The target was the divalent-cation tolerance protein CutA from a Saprospiraceae bacterium: MKNKIVLFYVPFPSEKSASKISNYLLINELAVCIQAFKVISNYIWNEKITKGNECIAIIKTNKQNEKSAFQYIASNHPYEVPCIIKLKGRVNKKYASWMNELIT
The starting binder was a nanobody, with both chains numbered sequentially as shown: QVQLQESGGGLVQAGGSLRLSCAASGYTVTTYPNGWYRQAPGKEREFVAAISRKGYTFYADSVKGRFTISRDNAKNTVYLQMNSLKPEDTAVYYCAAGFVSVDDARYWGQGTQVTVSS

A model of the two together, with the target as the first chain:
Amino acid sequence: MKNKIVLFYVPFPSEKSASKISNYLLINELAVCIQAFKVISNYIWNEKITKGNECIAIIKTNKQNEKSAFQYIASNHPYEVPCIIKLKGRVNKKYASWMNELIT
Amino acid sequence: QVQLQESGGGLVQAGGSLRLSCAASGYTVTTYPNGWYRQAPGKEREFVAAISRKGYTFYADSVKGRFTISRDNAKNTVYLQMNSLKPEDTAVYYCAAGFVSVDDARYWGQGTQVTVSS
């Protein structure tokens, strides 16, 4: 019984850039669902605390596709040094079955 | 060698319909995702529609509800049914396969002109 899920948490500079990555992952069956939302980011830049707008994508995939999804995100991200956080978790059995049927 | 050949373009009045066909050779249409892109004069090429290897369909917001992508595996052909055409749909339409990004693909057809008059 497989009840595992892989999430990627990935900031993007815009909804457009997040959507381009998301569409590729869905079309190529490397992810089952991508959720995106706008955030206000606070970060250090040029020795100052800077405020900016970003779009966070939560990318849901499985173990089989995790390496391919990561490689695409890393190679095609608009930032020179993108943040790509991988999280491993459990998901309810019915969702895991649905996900694996769609992208395995 | 992979080849994609579009057909079905032409001149049509606004509100009319066209069906574009993309005959594929050198691969089976279920091997790669297939899609349609378009480019209007002076604009960047844009994504229109795609069909995944498993047959799931995806559409740009500008064409949802009006365009339908499909394929006939027996004929090794991908289709774009375009209904309720508008002048802003005027473009060269390209068949594509094997996506490398949302805006680019590994294999491209030569394109077919669609012109929508008022």
Structures and outcomes alike were computed from models, and no effect on binding has been tested by experiment.

The first trial combined Asn34→Ser in CDR1 with Arg53→Lys in CDR2. Asn34 had no steady contact with the target, whereas Arg53 formed a salt bridge with the target's Glu29. Predicted binding was improved, and both changes were carried forward. Ser34 still made no steady contact, and Lys53 only grazed Glu29. The contacts therefore do not explain the gain, and the two changes were not separated.

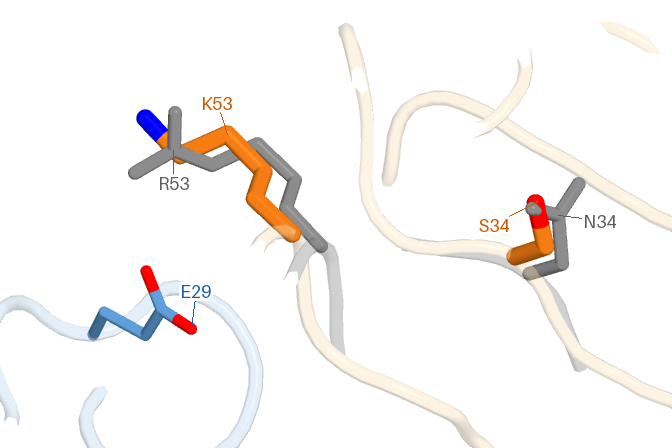
Arg53→Lys and Asn34→Ser near the target's Glu29, with old side chains in gray, new ones in orange and target residues in blue. Dashes in these pictures mark polar contacts in a single prediction; only those that persist from model to model count as bonds in the text.

The second trial made two CDR2 changes, Tyr56→Met + Phe58→Tyr. In the parent sequence, Tyr56 packed against the target's Leu102, and Phe58 against its Leu26 and Ile27. Predicted binding was reduced, so the parent sequence was kept. Met56 still packed on Leu102, while Tyr58 held both of its old contacts and added a side-chain hydrogen bond to the backbone of Leu26. Nothing in these contacts accounts for the loss.

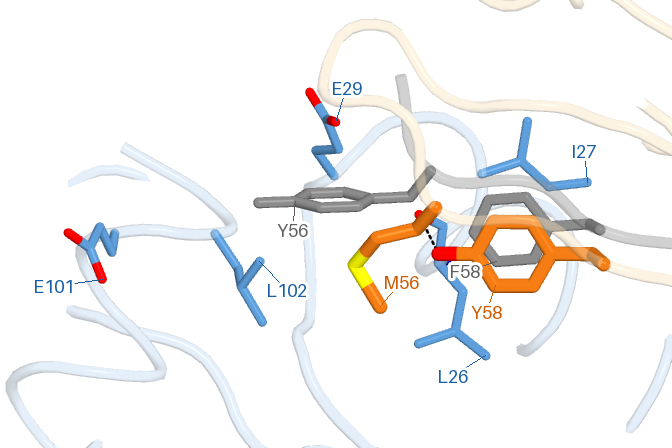
Phe58→Tyr and Tyr56→Met beside the target's Leu26, Ile27, Glu29, Glu101 and Leu102.

The third trial joined Pro33→Leu in CDR1 to Phe99→Trp + Val100→Tyr in CDR3. Pro33 had packed on Ile27 and Asn28 of the target, Phe99 on Tyr24 and Ile27, and Val100 had lightly touched Tyr24 and Tyr72. Predicted binding was greatly reduced, and the parent sequence stood. The model gave no dependable placement for the variant, so its contacts cannot be read. All three new side chains were larger, and crowding is one possible reason.

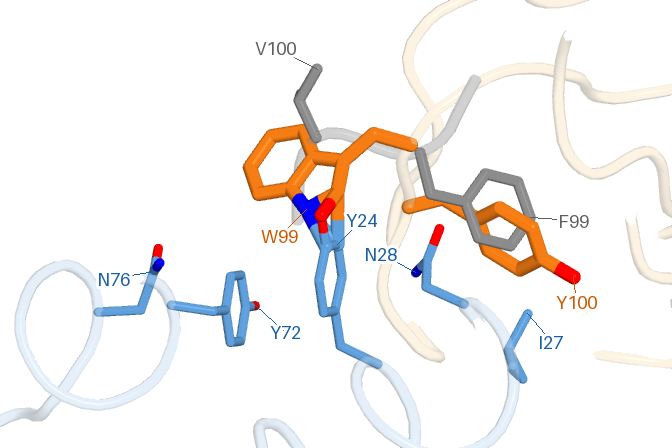
Phe99→Trp and Val100→Tyr with the target's Tyr24, Ile27, Asn28, Tyr72 and Asn76.

In the fourth trial a single CDR3 change, Asp103→Gly, was made. Asp103 had formed a salt bridge with the target's Lys20. Predicted binding was again greatly reduced, and Asp103 was retained. The variant had no reliable modelled pose. Glycine has no side chain with which to answer the lysine's positive charge, which probably contributed to the loss.

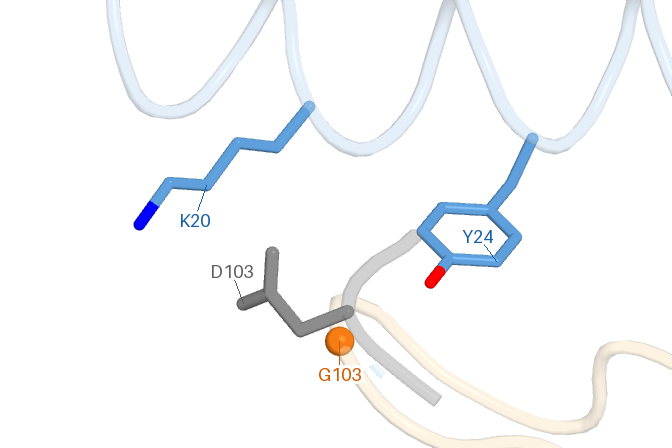
Asp103→Gly with the target's Lys20 and Tyr24.

The fifth trial returned to CDR2 with Tyr56→Glu alone, at the residue that packed on the target's Leu102. The result was a large reduction in predicted binding, and the parent sequence was unchanged. The complex could not be modelled with confidence. A likely reason is that a charged carboxylate is a poor partner for a leucine that had been covered by an aromatic ring.

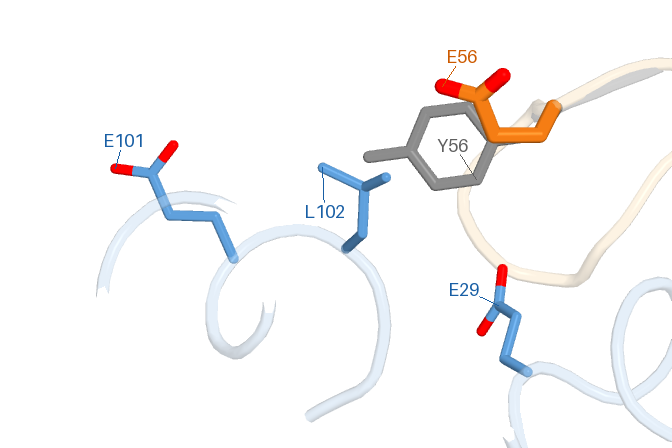
Tyr56→Glu, laid onto the parent's pose, near the target's Glu29, Glu101 and Leu102.

The sixth trial paired Phe58→Leu in CDR2 with Ser101→Leu in CDR3. Phe58 packed on the target's Leu26 and Ile27, and Ser101 made slight contact with Tyr24 and Tyr72. Predicted binding was essentially unchanged, and neither change was adopted. Leu58 now packed on Asn23, and Leu101 only brushed Tyr24. Elsewhere, Ser52 gained packing on Ile27, Lys53 gained packing on Glu29, and the Tyr56 side chain hydrogen-bonded to the backbone of Leu102, while Pro33, Phe47 and Phe99 lost their packing on Ile27. These gains and losses may have offset one another.

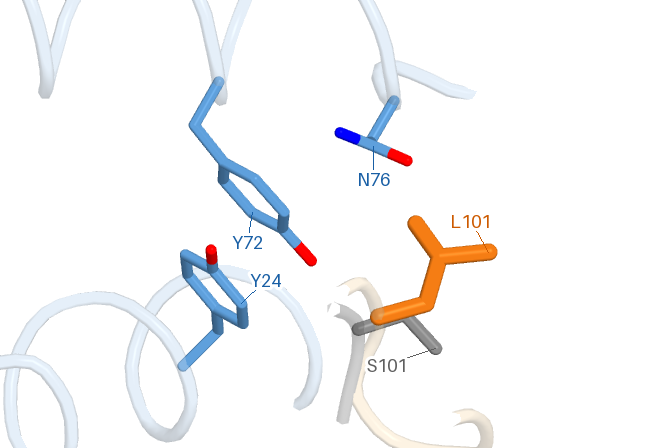
Ser101→Leu near the target's Tyr24, Tyr72 and Asn76.

The seventh trial brought together Pro33→Lys, Tyr56→Ala and Ser101→Leu. The residues replaced were the proline packed on Ile27 and Asn28 of the target, the tyrosine packed on Leu102, and the serine lightly touching Tyr24 and Tyr72. Predicted binding was greatly reduced, and the parent sequence was retained. No trustworthy pose emerged. Placing a charge beside Ile27 and removing the ring over Leu102 could each have done harm, but the trial cannot divide the blame.

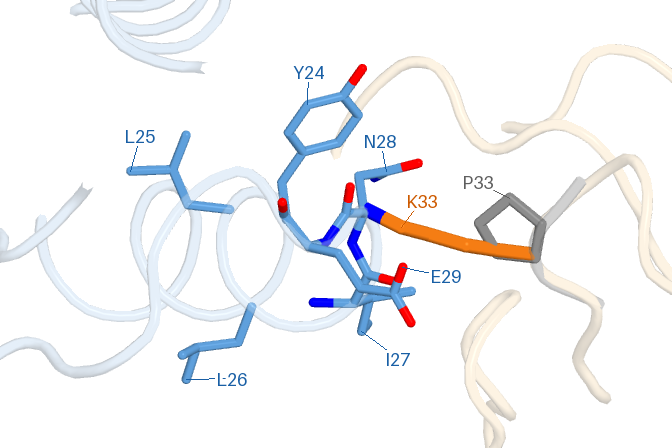
Pro33→Lys, laid onto the parent's pose, with the target's Tyr24, Leu25, Leu26, Ile27, Asn28 and Glu29.

The eighth trial comprised Tyr56→Lys + Phe58→His in CDR2 and Val102→Arg in CDR3. Tyr56 and Phe58 held their packing on Leu102 and on Leu26 and Ile27, respectively, and Val102 packed on the target's Lys20. Predicted binding fell by a large margin, and none of the changes was kept. The model could not place the variant reliably. One plausible contributor is repulsion between Arg102 and Lys20, both positively charged.

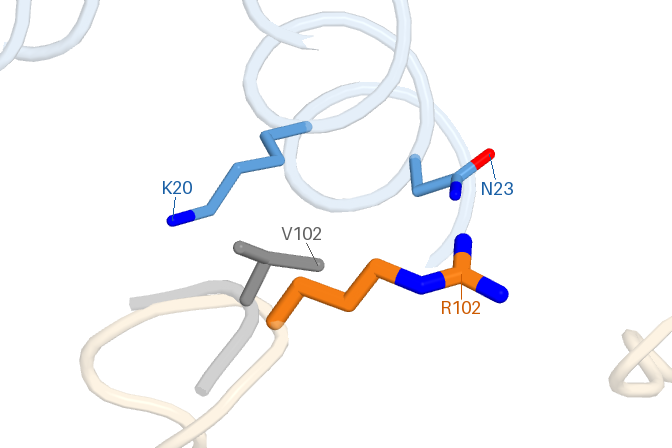
Val102→Arg, laid onto the parent's pose, near the target's Lys20 and Asn23.

The ninth trial tested Lys54→Ser in CDR2. Lys54 hydrogen-bonded to the target's Glu29 through its backbone, packed on Glu29 and Leu102, and reached the backbones of Glu101 and Thr104 with its side chain. Predicted binding was about the same, and Lys54 stayed. Ser54 kept the backbone hydrogen bond and added one from its side chain to Glu29, while Lys53 gained packing on Glu29. These contacts near Glu29 may have compensated for the lost reach of the lysine.

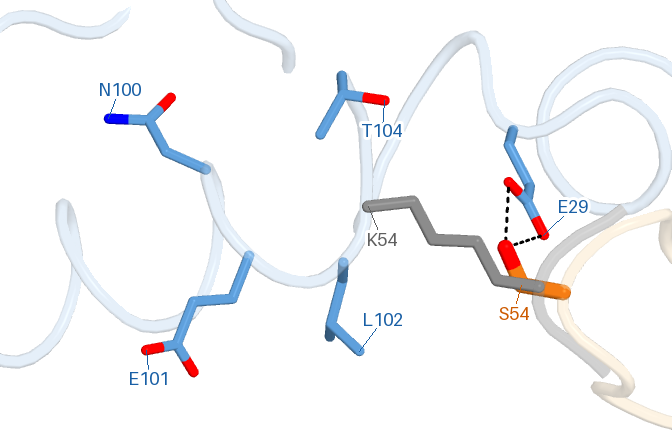
Lys54→Ser with the target's Glu29, Asn100, Glu101, Leu102 and Thr104.

The tenth trial made Phe58→Leu on its own, replacing the CDR2 ring that packed on the target's Leu26 and Ile27. Predicted binding was improved, and Leu58 entered the parent sequence. Leu58 packed on Asn23, Ser52 gained packing on Ile27, and the Tyr56 side chain hydrogen-bonded to the backbone of Leu102, although Phe47 lost its packing on Ile27. The smaller side chain may have let its neighbours settle better. Because the same change had brought no gain alongside Ser101→Leu, Leu101 appears to have cancelled the benefit.

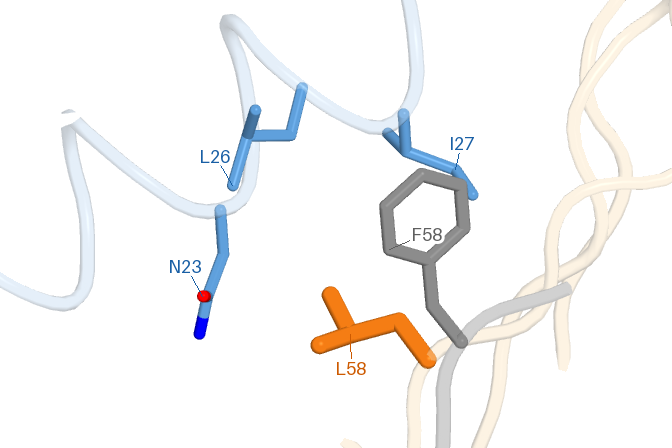
Phe58→Leu with the target's Asn23, Leu26 and Ile27.

The eleventh trial combined Lys53→Asn + Lys54→His in CDR2 with Phe99→Ile in CDR3. Lys53 made a backbone hydrogen bond to the target's Glu29. Lys54 did the same, packed on Glu29, and hydrogen-bonded through its side chain to the backbones of Glu101 and Thr104. Phe99 packed on Tyr24 and Ile27 and made a backbone hydrogen bond to Tyr24. Predicted binding was greatly reduced, leaving the parent sequence in place. Asn53 scarcely met Glu29. His54 held its backbone bond and packing there and added a side-chain hydrogen bond to Glu29, but lost Glu101 and Thr104. Ile99 kept only a backbone hydrogen bond, now to Asn28. The loss of aromatic packing at position 99 is a likely factor, though not an isolated one.

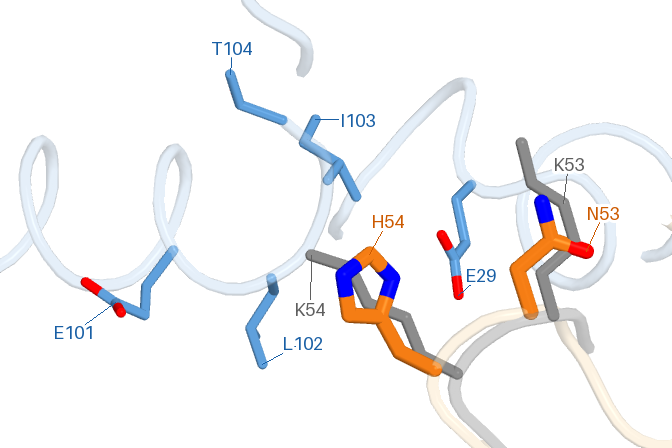
Lys54→His and Lys53→Asn near the target's Glu29, Glu101, Leu102, Ile103 and Thr104.

The twelfth trial paired Pro33→Val in CDR1 with Lys54→Arg in CDR2. Pro33 packed on the target's Asn28, and Lys54 had the Glu29, Glu101 and Thr104 contacts just described. Predicted binding was reduced, and both original residues remained. Val33 packed on Ile27 and Asn28, while Arg54 kept the lysine's contacts and added a salt bridge with Glu29 and packing on Leu102. Val102 lost its packing on Lys20. The local contacts looked richer, so they do not explain the decline.

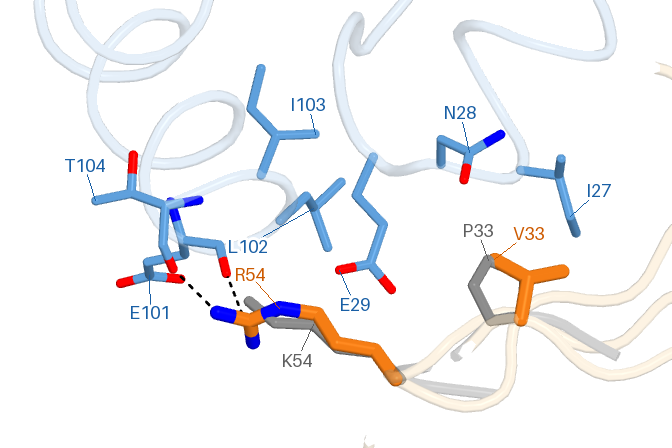
Lys54→Arg and Pro33→Val with the target's Ile27, Asn28, Glu29, Glu101, Leu102, Ile103 and Thr104.

In the thirteenth trial, Ala50→Arg + Lys54→Asn altered CDR2 at the alanine packed on the target's Ile27 and at the lysine bound to Glu29, Glu101 and Thr104. Predicted binding was greatly reduced, and the parent sequence persisted. The variant's placement was too uncertain to interpret. A long, charged arginine probably fits poorly where a small alanine met isoleucine.

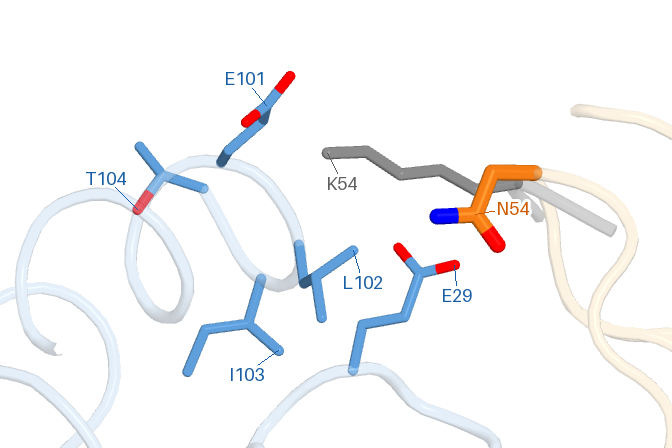
Lys54→Asn, laid onto the parent's pose, near the target's Glu29, Glu101, Leu102, Ile103 and Thr104.

The fourteenth trial grouped Ala50→Leu, Leu58→Met and Val100→Asp. Ala50 packed on the target's Ile27, Leu58 on Asn23, and Val100 lightly touched Tyr24, Tyr72 and Asn76. There was a large reduction in predicted binding, and no change was retained. The modelled pose was unreliable. Extra bulk at position 50 and a new charge at position 100 are both possible causes.

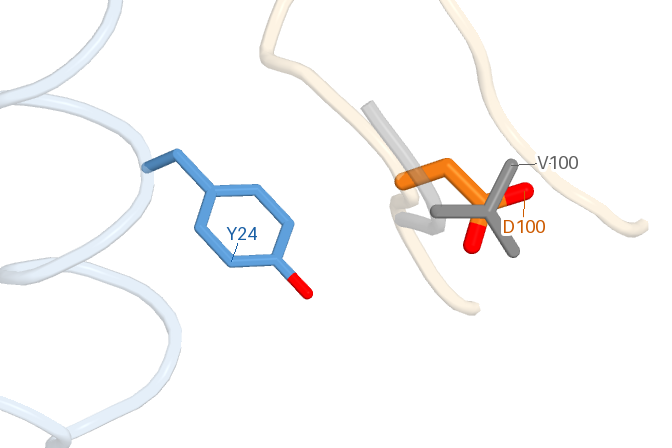
Val100→Asp beside the target's Tyr24.

The fifteenth trial isolated Pro33→Ser in CDR1, where proline packed on the target's Asn28. Predicted binding was greatly reduced, and Pro33 was kept. Ser33 formed a hydrogen bond with Asn28 in place of the packing. The polar contact evidently did not make up for the lost nonpolar surface in the model.

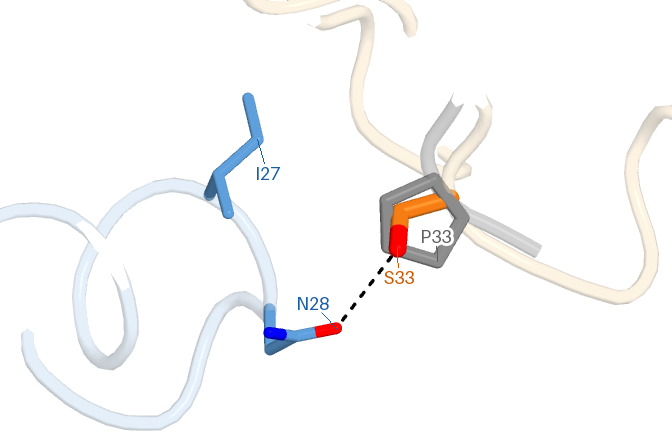
Pro33→Ser with the target's Ile27 and Asn28.

The sixteenth trial combined Lys54→Arg in CDR2 with Ser101→Thr + Val102→Met in CDR3. Lys54 had its established contacts with Glu29, Glu101 and Thr104, Ser101 lightly touched Tyr24, Tyr72 and Asn76, and Val102 packed on Lys20. Predicted binding was greatly improved, and all three changes were carried forward. Arg54 added a salt bridge with Glu29 and packing on Leu102, though its side chain now hydrogen-bonded to the backbone of Thr104 but not Glu101. Thr101 kept the same light contacts. Met102 packed on Lys20, Asn23 and Tyr24, and Asp103 gained packing on Lys20. The charge pairing and the longer methionine probably helped, but their shares are unknown.

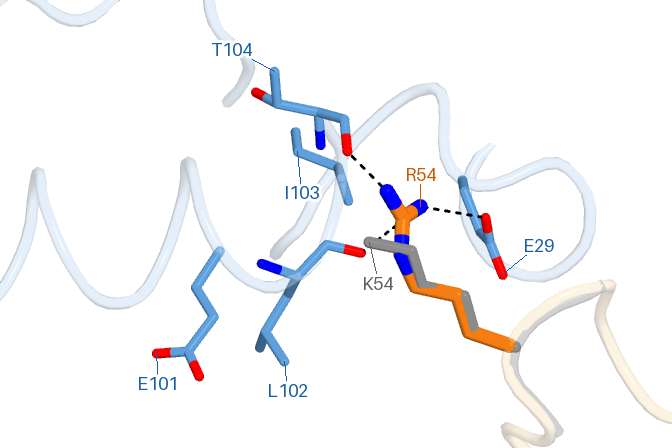
Lys54→Arg near the target's Glu29, Glu101, Leu102, Ile103 and Thr104.

The seventeenth trial changed Ser52→Val in CDR2. Ser52 packed on the target's Ile27 and Glu29 and hydrogen-bonded to Glu29. Predicted binding was greatly reduced, and Ser52 was retained. Val52 preserved the packing but not the hydrogen bond. Phe47 and Leu58 gained packing on Ile27, and Lys53 on Glu29, yet Lys53 lost its backbone bond to Glu29, Arg54 its bond to the backbone of Thr104, and Tyr56 its packing on Glu29. Valine cannot hydrogen-bond through its side chain, which probably weakened the hold on Glu29.

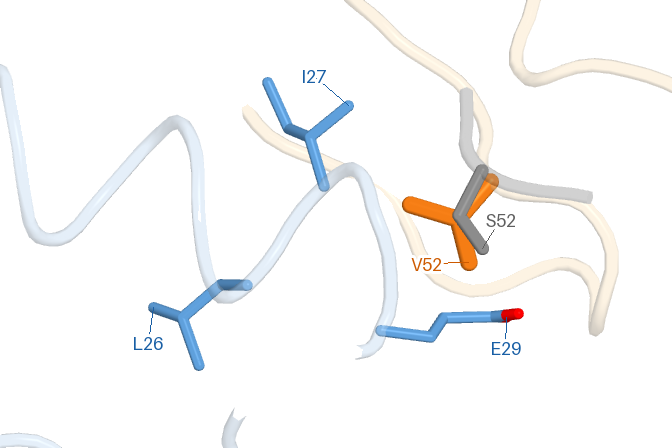
Ser52→Val with the target's Leu26, Ile27 and Glu29.

The best design overall was the product of the sixteenth trial, with predicted binding greatly improved over the starting nanobody. It carried Asn34→Ser, Arg53→Lys, Lys54→Arg, Phe58→Leu, Ser101→Thr and Val102→Met: QVQLQESGGGLVQAGGSLRLSCAASGYTVTTYPSGWYRQAPGKEREFVAAISKRGYTLYADSVKGRFTISRDNAKNTVYLQMNSLKPEDTAVYYCAAGFVTMDDARYWGQGTQVTVSS

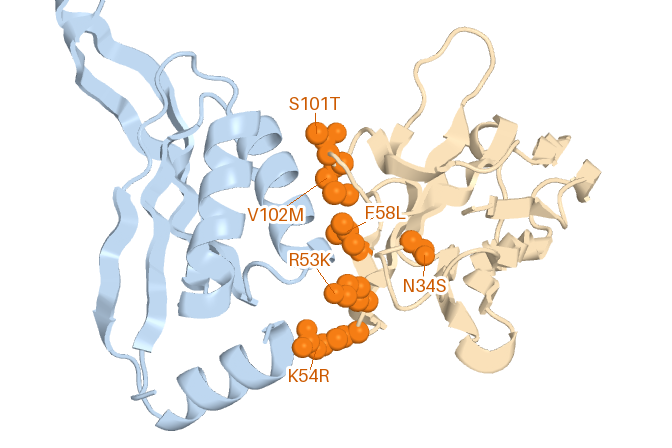
The whole complex, with the target in pale blue, the binder in pale orange and the side chains that differ from the start as orange spheres.

Taken together, the predictions favored a binder that covers the target's Ile27 with compact or aromatic nonpolar groups while pairing charges at Glu29 and Lys20. At Lys20, Asp103 was the clearest requirement, since its removal alone was costly. Next to it, a long uncharged side chain such as Met102 was favored, though only as part of a combination, and a positive charge is best avoided. Around Glu29, Ser52 was needed for its hydrogen bond. Position 54 was more tolerant: serine matched lysine, and arginine appeared in both a reduced and a greatly improved combination, so its benefit may depend on its partners.

Against Ile27 and Asn28, proline was favored at position 33. Serine failed there alone, and leucine, lysine and valine failed in company. Small Ala50 and aromatic Phe99 were likewise never replaced without loss, but always alongside other changes. Tyr56 suited Leu102, and glutamate there should be avoided. At position 58, leucine was better than phenylalanine, while tyrosine, histidine and methionine appeared only in losing combinations. Position 101 seemed to prefer a small polar residue to leucine. The gain from Ser34 and Lys53 remains unassigned between them.